# Substitutions in a minibinder against a Nostocales S33 serine aminopeptidase domain protein

The target is a serine aminopeptidase S33 domain-containing protein from Nostocales, or possibly one domain of it.

Target sequence: MNKQRLKKLLIGDFTGKRMIRSFVVIYTLFAVYVYFRADSMIFLPQPSSYEDTKDIIKLKTRENQQISAVYLPNPTAKYTILYVHGNAEDLGHIRATLKKIRDVGFSVFAYDYRGYGTSQGTPTENAAYQDIDTAYNYLGFAE

Starting binder sequence: MSAREELRRAARRLIRRLREQGIDISDDSVFLLVRPSDGSDGSPSAIIALRSGIDPRLAPRLAARLARRSRR

Predicted complex (target, then binder):
Amino acid sequence: MNKQRLKKLLIGDFTGKRMIRSFVVIYTLFAVYVYFRADSMIFLPQPSSYEDTKDIIKLKTRENQQISAVYLPNPTAKYTILYVHGNAEDLGHIRATLKKIRDVGFSVFAYDYRGYGTSQGTPTENAAYQDIDTAYNYLGFAE
Amino acid sequence: MSAREELRRAARRLIRRLREQGIDISDDSVFLLVRPSDGSDGSPSAIIALRSGIDPRLAPRLAARLARRSRR
């Protein structure tokens, strides 16, 4: 077996079609990698800073997952604030802020995304859309 | 339109009063939340939603979703 034939077998036949196909495969794999890594950068759930008490409201999402919420009423308020917390905190971390918002003249409703605090499930972008829909629907119909 | 303007004014008062108390709210966006009206017929209600520390890629999509649901 001569060395030229061996080189061709080892490195393959790099035609324009093969180079284009390899480029497409590599960039597709990279795009899939970036796609999954993007979710891990959006959601940074921490260990729960609180436990369920009688004040914790449980809402059921469309996918039959329970998410936790709190409601801090202000009897004189005309408006209720739907508070959406950051990607690395939960209802326990924000409780003092919610009380301050209530005290300046608003009722306040806040929830934990799936996978945060005592909420069930795993956070994803689609889950976040369903979770905020669940909270909004609760406010629009429960009160 | 005047109802929506009044809700925006209430949101600005909230931000101002919270800032006076040293509460730092993210500058992304403020959604309006109103207490449900006393009518069960689905009279319009607006919701003021405050965002704090939400990923900037996610926040505008959550805002758009709430805006569509609280429309008119």

All structures and binding changes here are computational predictions, with nothing measured at the bench.

1. Changing binder Ile23 to Lys, Leu58 to Ile and Arg65 to Lys gives a large predicted loss against the parent, the starting design. In the parent, loop residue Ile23 rests on target Lys100. In the binder's second helix, Leu58 sits among target Ile42, Phe43, Glu125 and Tyr129, and Arg65 lies on Tyr129 and forms a salt bridge with Asp133. The mutant has no reliable pose, but charge repulsion from Lys100 or a poorer fit of β-branched isoleucine could contribute.

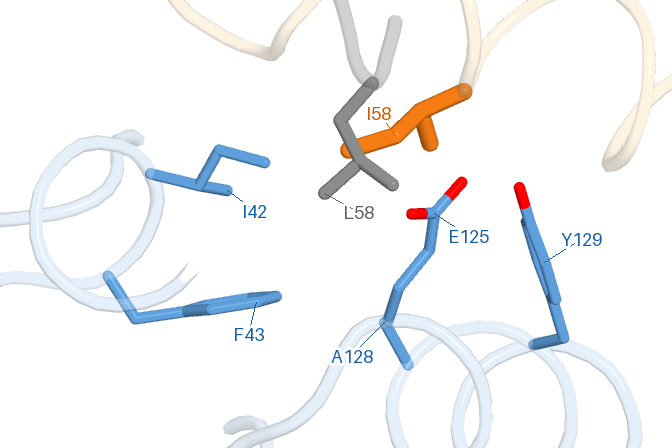
Leu58 to Ile, overlaid on the parent pose near target Ile42, Phe43, Glu125 and Tyr129, with the old side chain gray, the new one orange and target residues blue. Only one of the repeated predictions is pictured each time, with dashes for its possible hydrogen bonds; the description keeps to bonds found in a majority of the models.

2. The mutant with Arg17 to His and Ile48 to Glu scores below the parent. Arg17, in the binder's first helix, lies against target Val104 and hydrogen-bonds to its backbone. Ile48, in the binder's second strand, covers target Ile81 and pairs its backbone with Leu82. The new binding mode is uncertain; histidine may be too short for that hydrogen bond, and glutamate would put a charge on a nonpolar surface.

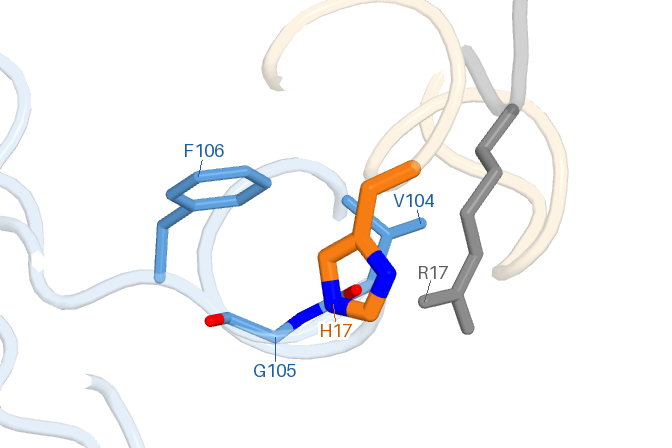
Arg17 to His, overlaid on the parent pose beside target Val104, Gly105 and Phe106.

3. Arg61 to Ile with Ser70 to Tyr is expected to reduce affinity. Both lie in the binder's second helix, where Arg61 pairs with target Glu125 and leans on Tyr129, while Ser70 only grazes Tyr136. Isoleucine cannot make the salt bridge, a plausible cost, though without a dependable pose the tyrosine's part is unknown.

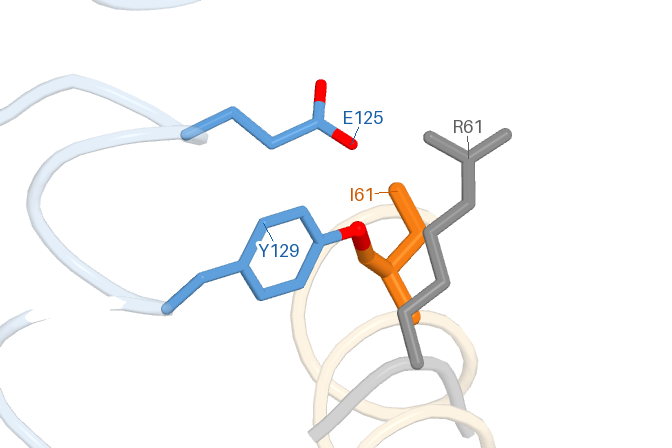
Arg61 to Ile beside target Glu125 and Tyr129.

4. Leu7 to Lys and Arg69 to Met together bring a predicted loss. Leu7, in the binder's first helix, contacts target Tyr79. Arg69, late in the second helix, lies over target Tyr136, forms a salt bridge with Asp133 and hydrogen-bonds to Asn137. Methionine offers length but no charge or hydrogen-bond donor, which may matter, although the mutant cannot be placed with confidence.

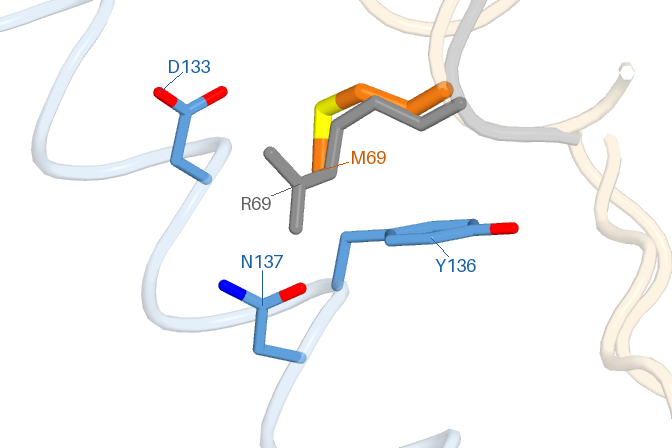
Arg69 to Met near target Asp133, Tyr136 and Asn137.

5. With Ile23 to Leu, Ile54 to Phe and Arg69 to Gln, the binder scores far below the parent. The two loop isoleucines touch the target, Ile23 at Lys100 and Ile54 at Val84 and His85. Phenylalanine may be too bulky there, and glutamine gives up the charge that pairs with target Asp133. No trustworthy pose emerges to test either idea.

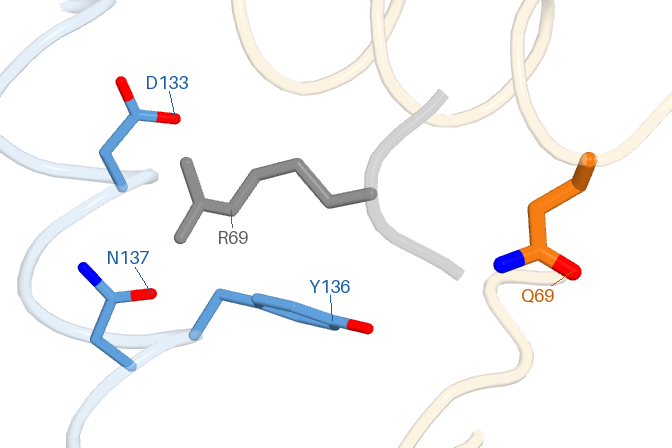
Arg69 to Gln, overlaid on the parent pose near target Asp133, Tyr136 and Asn137.

6. Ile48 to Leu, Leu58 to Arg and Arg61 to Asn are jointly expected to reduce affinity. The first alters the shape of the side chain on target Ile81, the second brings a charge toward target Ile42 and Phe43, and the third removes the partner of target Glu125. Any of these could be costly, and the pose is too uncertain to choose among them.

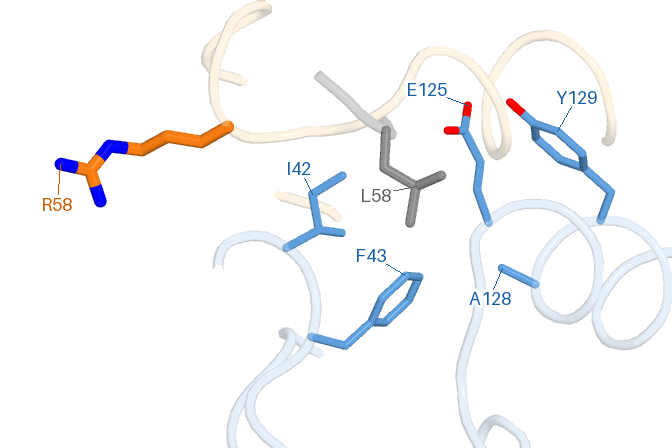
Leu58 to Arg, overlaid on the parent pose among target Ile42, Phe43, Glu125, Ala128 and Tyr129.

7. Combining Leu7 to Ile, Ala10 to Val and Arg61 to Val produces a predicted loss. Binder Leu7 and Ala10 both meet target Tyr79, and Arg61 again surrenders its salt bridge to target Glu125. All the replacements are β-branched and fall in helices, which such residues tend to destabilize. That is only a possible cause, since no clear binding mode is predicted.

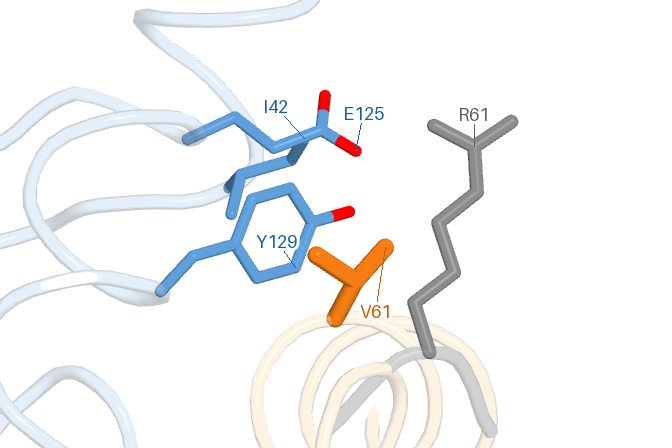
Arg61 to Val near target Ile42, Glu125 and Tyr129.

8. A mutant carrying Ile47 to Pro and Ile48 to Arg scores below the parent. These neighbors in the binder's second strand supply nonpolar contacts, Ile47 to target Leu82 and Tyr136, and Ile48 to target Ile81. Proline fits poorly in a β-strand and arginine is a poor match for Ile81, so the strand pairing may suffer, though the pose is unresolved.

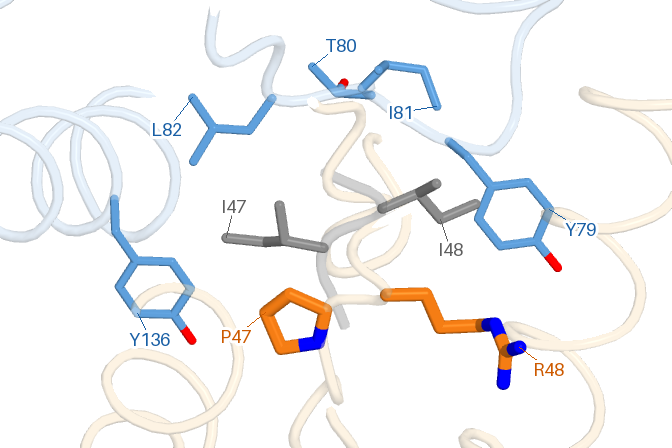
Ile47 to Pro and Ile48 to Arg, overlaid on the parent pose along target Tyr79 to Leu82 and Tyr136.

9. Ile48 to Met plus Arg65 to Phe is expected to reduce affinity. Methionine keeps binder position 48 nonpolar but lacks the β-branching that favors a strand. Phenylalanine puts a rigid ring where arginine reached along target Tyr129 to Asp133. With no convincing pose, the effects cannot be separated.

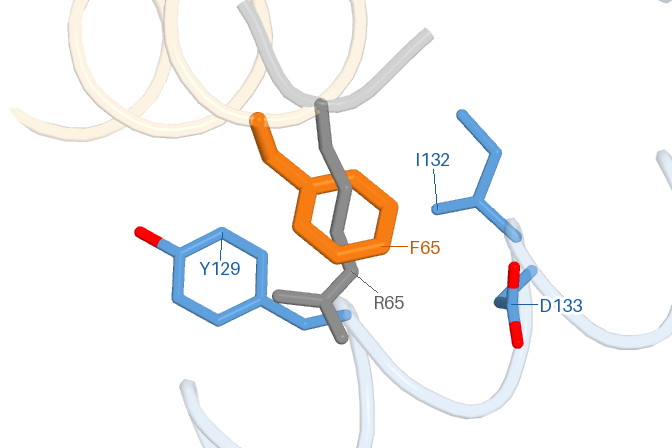
Arg65 to Phe beside target Tyr129, Ile132 and Asp133.

10. Ser45 to Lys with Arg51 to Phe scores above the parent. In the binder's second strand, Arg51 only brushed target Val84, whereas Phe51 settles against both Val84 and Ile132. Binder Ile48 also gains a backbone hydrogen bond to target Thr80, extending the strand pairing. Loop position 45 makes no consistent target contact either way, so the ring on a hydrophobic patch is the likelier explanation, although it is not tested alone. This mutant becomes the parent.

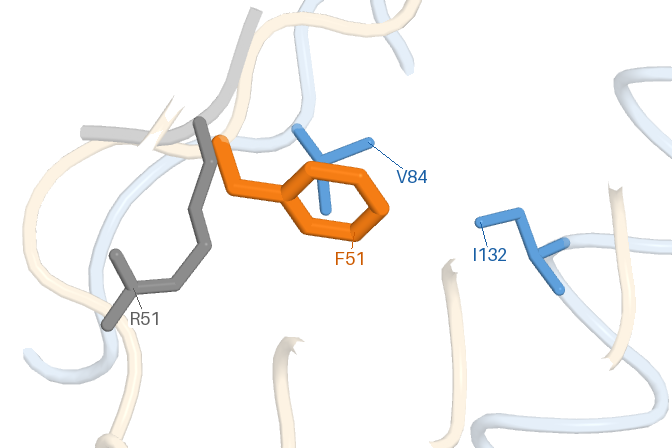
Arg51 to Phe beside target Val84 and Ile132.

11. Leu50 to Tyr and Leu62 to Arg give a large predicted loss. Binder Leu50 lies on target Ile81 and Tyr83 while its backbone pairs with Leu82 and Val84. Leu62, in the binder's second helix, sits against target Ala128, Tyr129 and Ile132. The mutant has no reliable pose; extra bulk at the strand junction and a charge on the nonpolar helix face are both plausible causes.

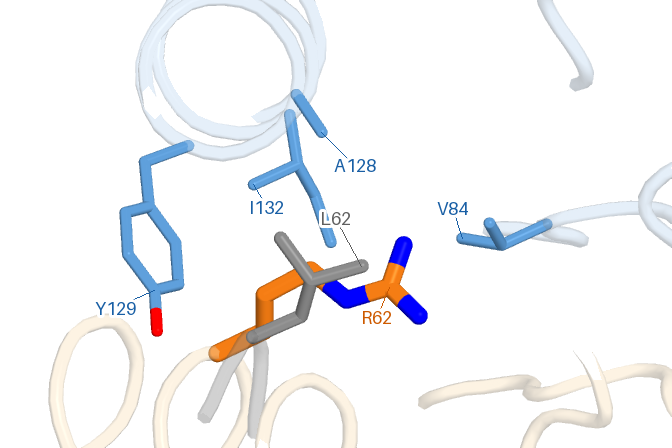
Leu62 to Arg among target Val84, Ala128, Tyr129 and Ile132.

12. Arg61 to Phe, Leu66 to Glu and Ser70 to Gln, all in the binder's second helix, are expected to reduce affinity. Phe61 keeps the contact with target Tyr129 but loses the salt bridge to Glu125. Leu66 covered target Leu82, Ile132 and Tyr136, whereas Glu66 merely skims Tyr136. Gln70 has no regular target contact, and binder Arg69 loses its packing against target Asp133. The helix seems to give up both polar and hydrophobic support.

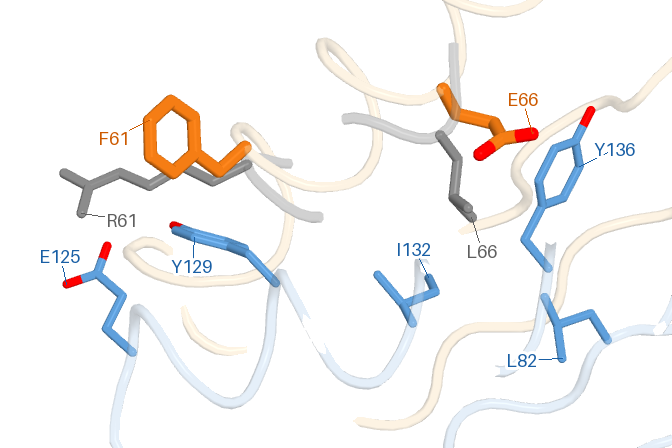
Leu66 to Glu and Arg61 to Phe near target Leu82, Glu125, Tyr129, Ile132 and Tyr136.

13. Arg65 to Val with Arg72 to Gln yields a large predicted gain. Binder Val65 loses the salt bridge to target Asp133 but still touches it and Tyr129, and adds Ile132. The C-terminal residue 72 has no steady target contact in either form. Elsewhere, binder Glu6 takes over from Leu7 on target Tyr79, Arg35 pairs with target Glu143, Lys45 reaches target Ala77, and Leu58 leaves target Glu125. The added nonpolar contact may help, but these shifts do not clearly explain so large a change. Both substitutions are carried forward.

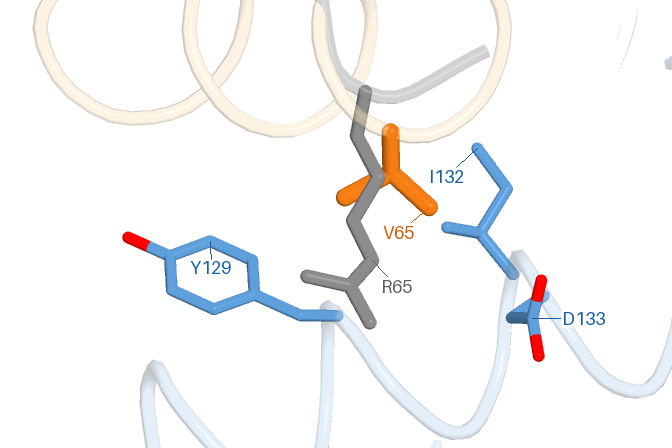
Arg65 to Val against target Tyr129, Ile132 and Asp133.

14. The mutant with Leu50 to Asn, Leu66 to Phe and Arg69 to Ala scores far below the parent. The binder shifts, and Asn50 retains neither the packing nor the backbone pairing of Leu50. Phe66 keeps target Ile132 but trades Leu82 and Tyr136 for Val84. Ala69 still touches target Tyr136; it removes a like charge near target Arg62 but also the salt bridge to Asp133. New contacts, including binder Glu6 with target Lys78, apparently cannot offset the disrupted strand.

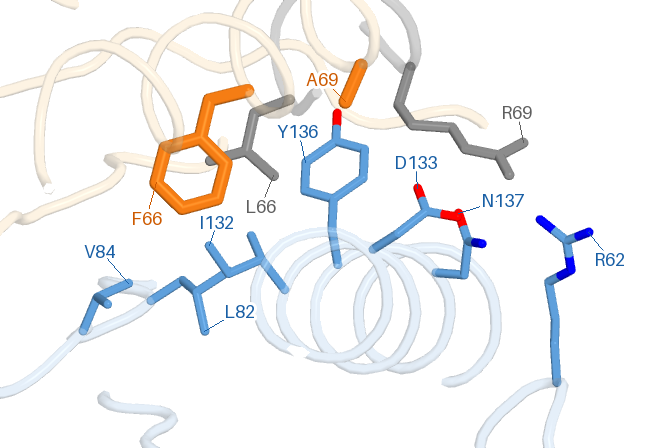
Arg69 to Ala and Leu66 to Phe near target Leu82, Val84, Ile132, Asp133 and Tyr136.

15. A large predicted loss follows from Ile48 to Lys, Leu50 to Lys and Arg57 to Lys. The pose moves, and both strand lysines come away from the target, abandoning the side-chain contacts with Tyr79, Ile81 and Tyr83 and the backbone bonds to Thr80, Leu82 and Val84. In the following binder loop, Lys57 loses arginine's salt bridge to target Asp39 and only grazes Ile42, Glu125 and Tyr129. The target's nonpolar strand probably cannot accommodate these charges.

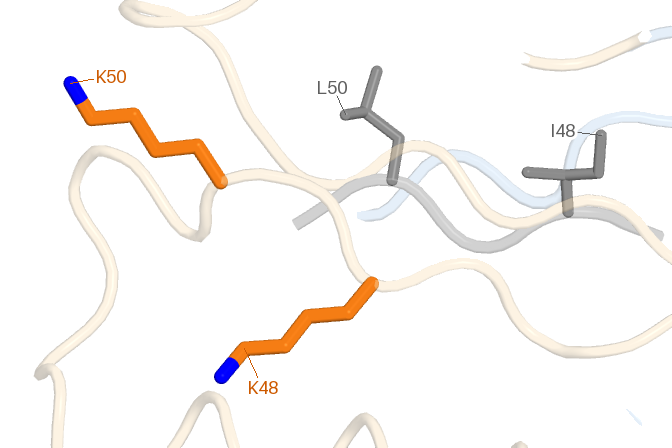
Leu50 to Lys and Ile48 to Lys, with the parent binder overlaid on the new pose and no target residue near enough to draw.

16. Ser52 to His, Ile54 to Leu and Val65 to Arg are together expected to enhance affinity. At the end of the binder's second strand, His52 keeps the backbone bonds to target Val84 and Gly86 but loses serine's contacts with Tyr83. Leu54 adds target His85 to its contact with Val84. Arg65 restores the salt bridge to target Asp133 and gives up Ile132. Binder Gln21 gains a hydrogen bond to target Lys100, while Ile47 and Leu66 each shed some packing. No single substitution can be credited, and the mutant becomes the parent.

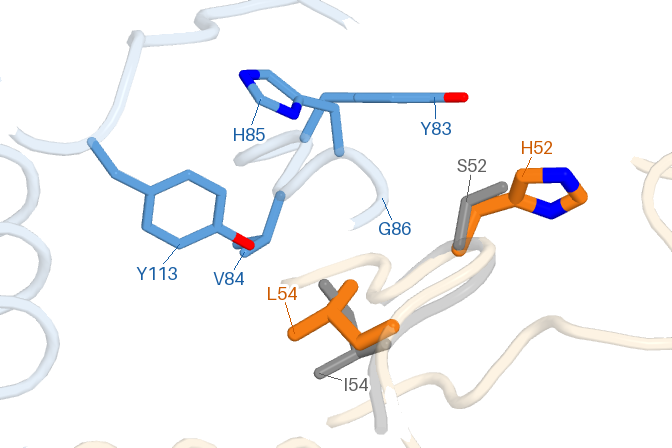
Ser52 to His and Ile54 to Leu beside target Tyr83, Val84, His85 and Gly86.

17. Glu6 to Ala with Leu62 to Met scores below the parent. Binder Glu6 lay against target Tyr79 and hydrogen-bonded to it, while alanine hardly reaches it. Met62 meets the same target residues as leucine: Ala128, Tyr129 and Ile132. Binder Arg65 gains contacts, but Leu54 leaves target Val84 and His85, and Lys45 loses its hydrogen bond to target Ala77. The cost may therefore be spread along the interface.

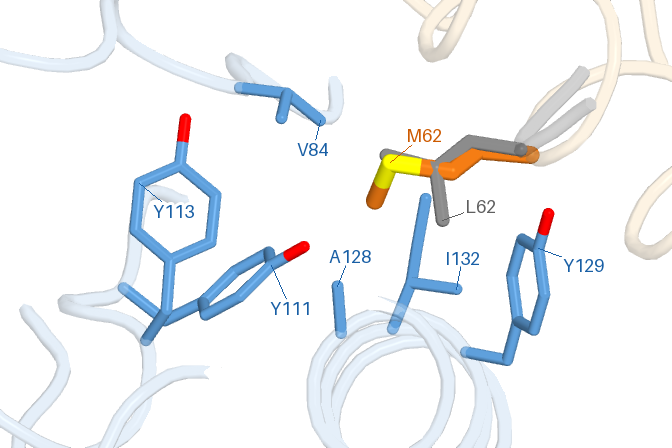
Leu62 to Met near target Val84, Ala128, Tyr129 and Ile132.

18. Ala49 to Val and Phe51 to Pro result in a predicted loss. The binder adopts a different pose, in which neither residue keeps steady contact with the target. Binder Ala49 had only a glancing contact with target Leu82, but Phe51 covered Val84 and Ile132. Proline removes that ring and probably distorts the pairing strand, though valine's share is not isolated.

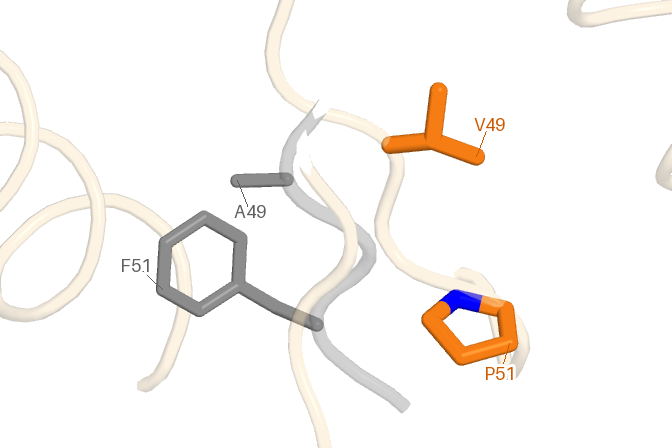
Phe51 to Pro and Ala49 to Val, with the parent binder overlaid on the new pose and no target residue within drawing range.

The best design is mutant 16, which scores far above the start and has a confidently predicted interface. It carries Ser45 to Lys, Arg51 to Phe, Ser52 to His, Ile54 to Leu and Arg72 to Gln, with position 65 back to arginine.

Final binder sequence: MSAREELRRAARRLIRRLREQGIDISDDSVFLLVRPSDGSDGSPKAIIALFHGLDPRLAPRLAARLARRSRQ

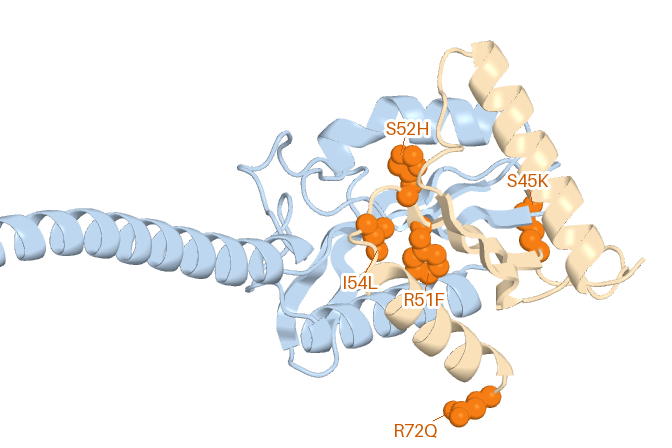
The final complex, with the target pale blue, the binder pale orange and side chains that differ from the start as orange spheres.

Since every mutant combines substitutions, preferences at single positions are inferences. Above all, the predictions favor a binder strand that pairs with the target's, using the backbone of binder residues 46, 48, 50 and 52 to bind target Lys78 through Gly86. Its side chains should be nonpolar: Ile48 and Leu50 over target Tyr79, Ile81 and Tyr83, and aromatic Phe51 on target Val84 and Ile132.

The binder's helices complete the interface. In the first, the favored design has Leu14 and Leu18 on the target patch around Ile81, Ile101 and Phe106, with Glu6 hydrogen-bonded to target Tyr79. In the second, it keeps leucines at 58, 62 and 66 against target Ile42, Phe43, Tyr129, Ile132 and Tyr136, and arginines at 61 and 69 for target Glu125 and Asp133. Binder position 65 is more permissive, with both valine and arginine appearing in predicted gains.

The predictions argue against proline in the pairing strand, charged or polar side chains at binder positions 48 and 50, charges in place of the second helix's leucines, and removal of Arg61 or Arg69.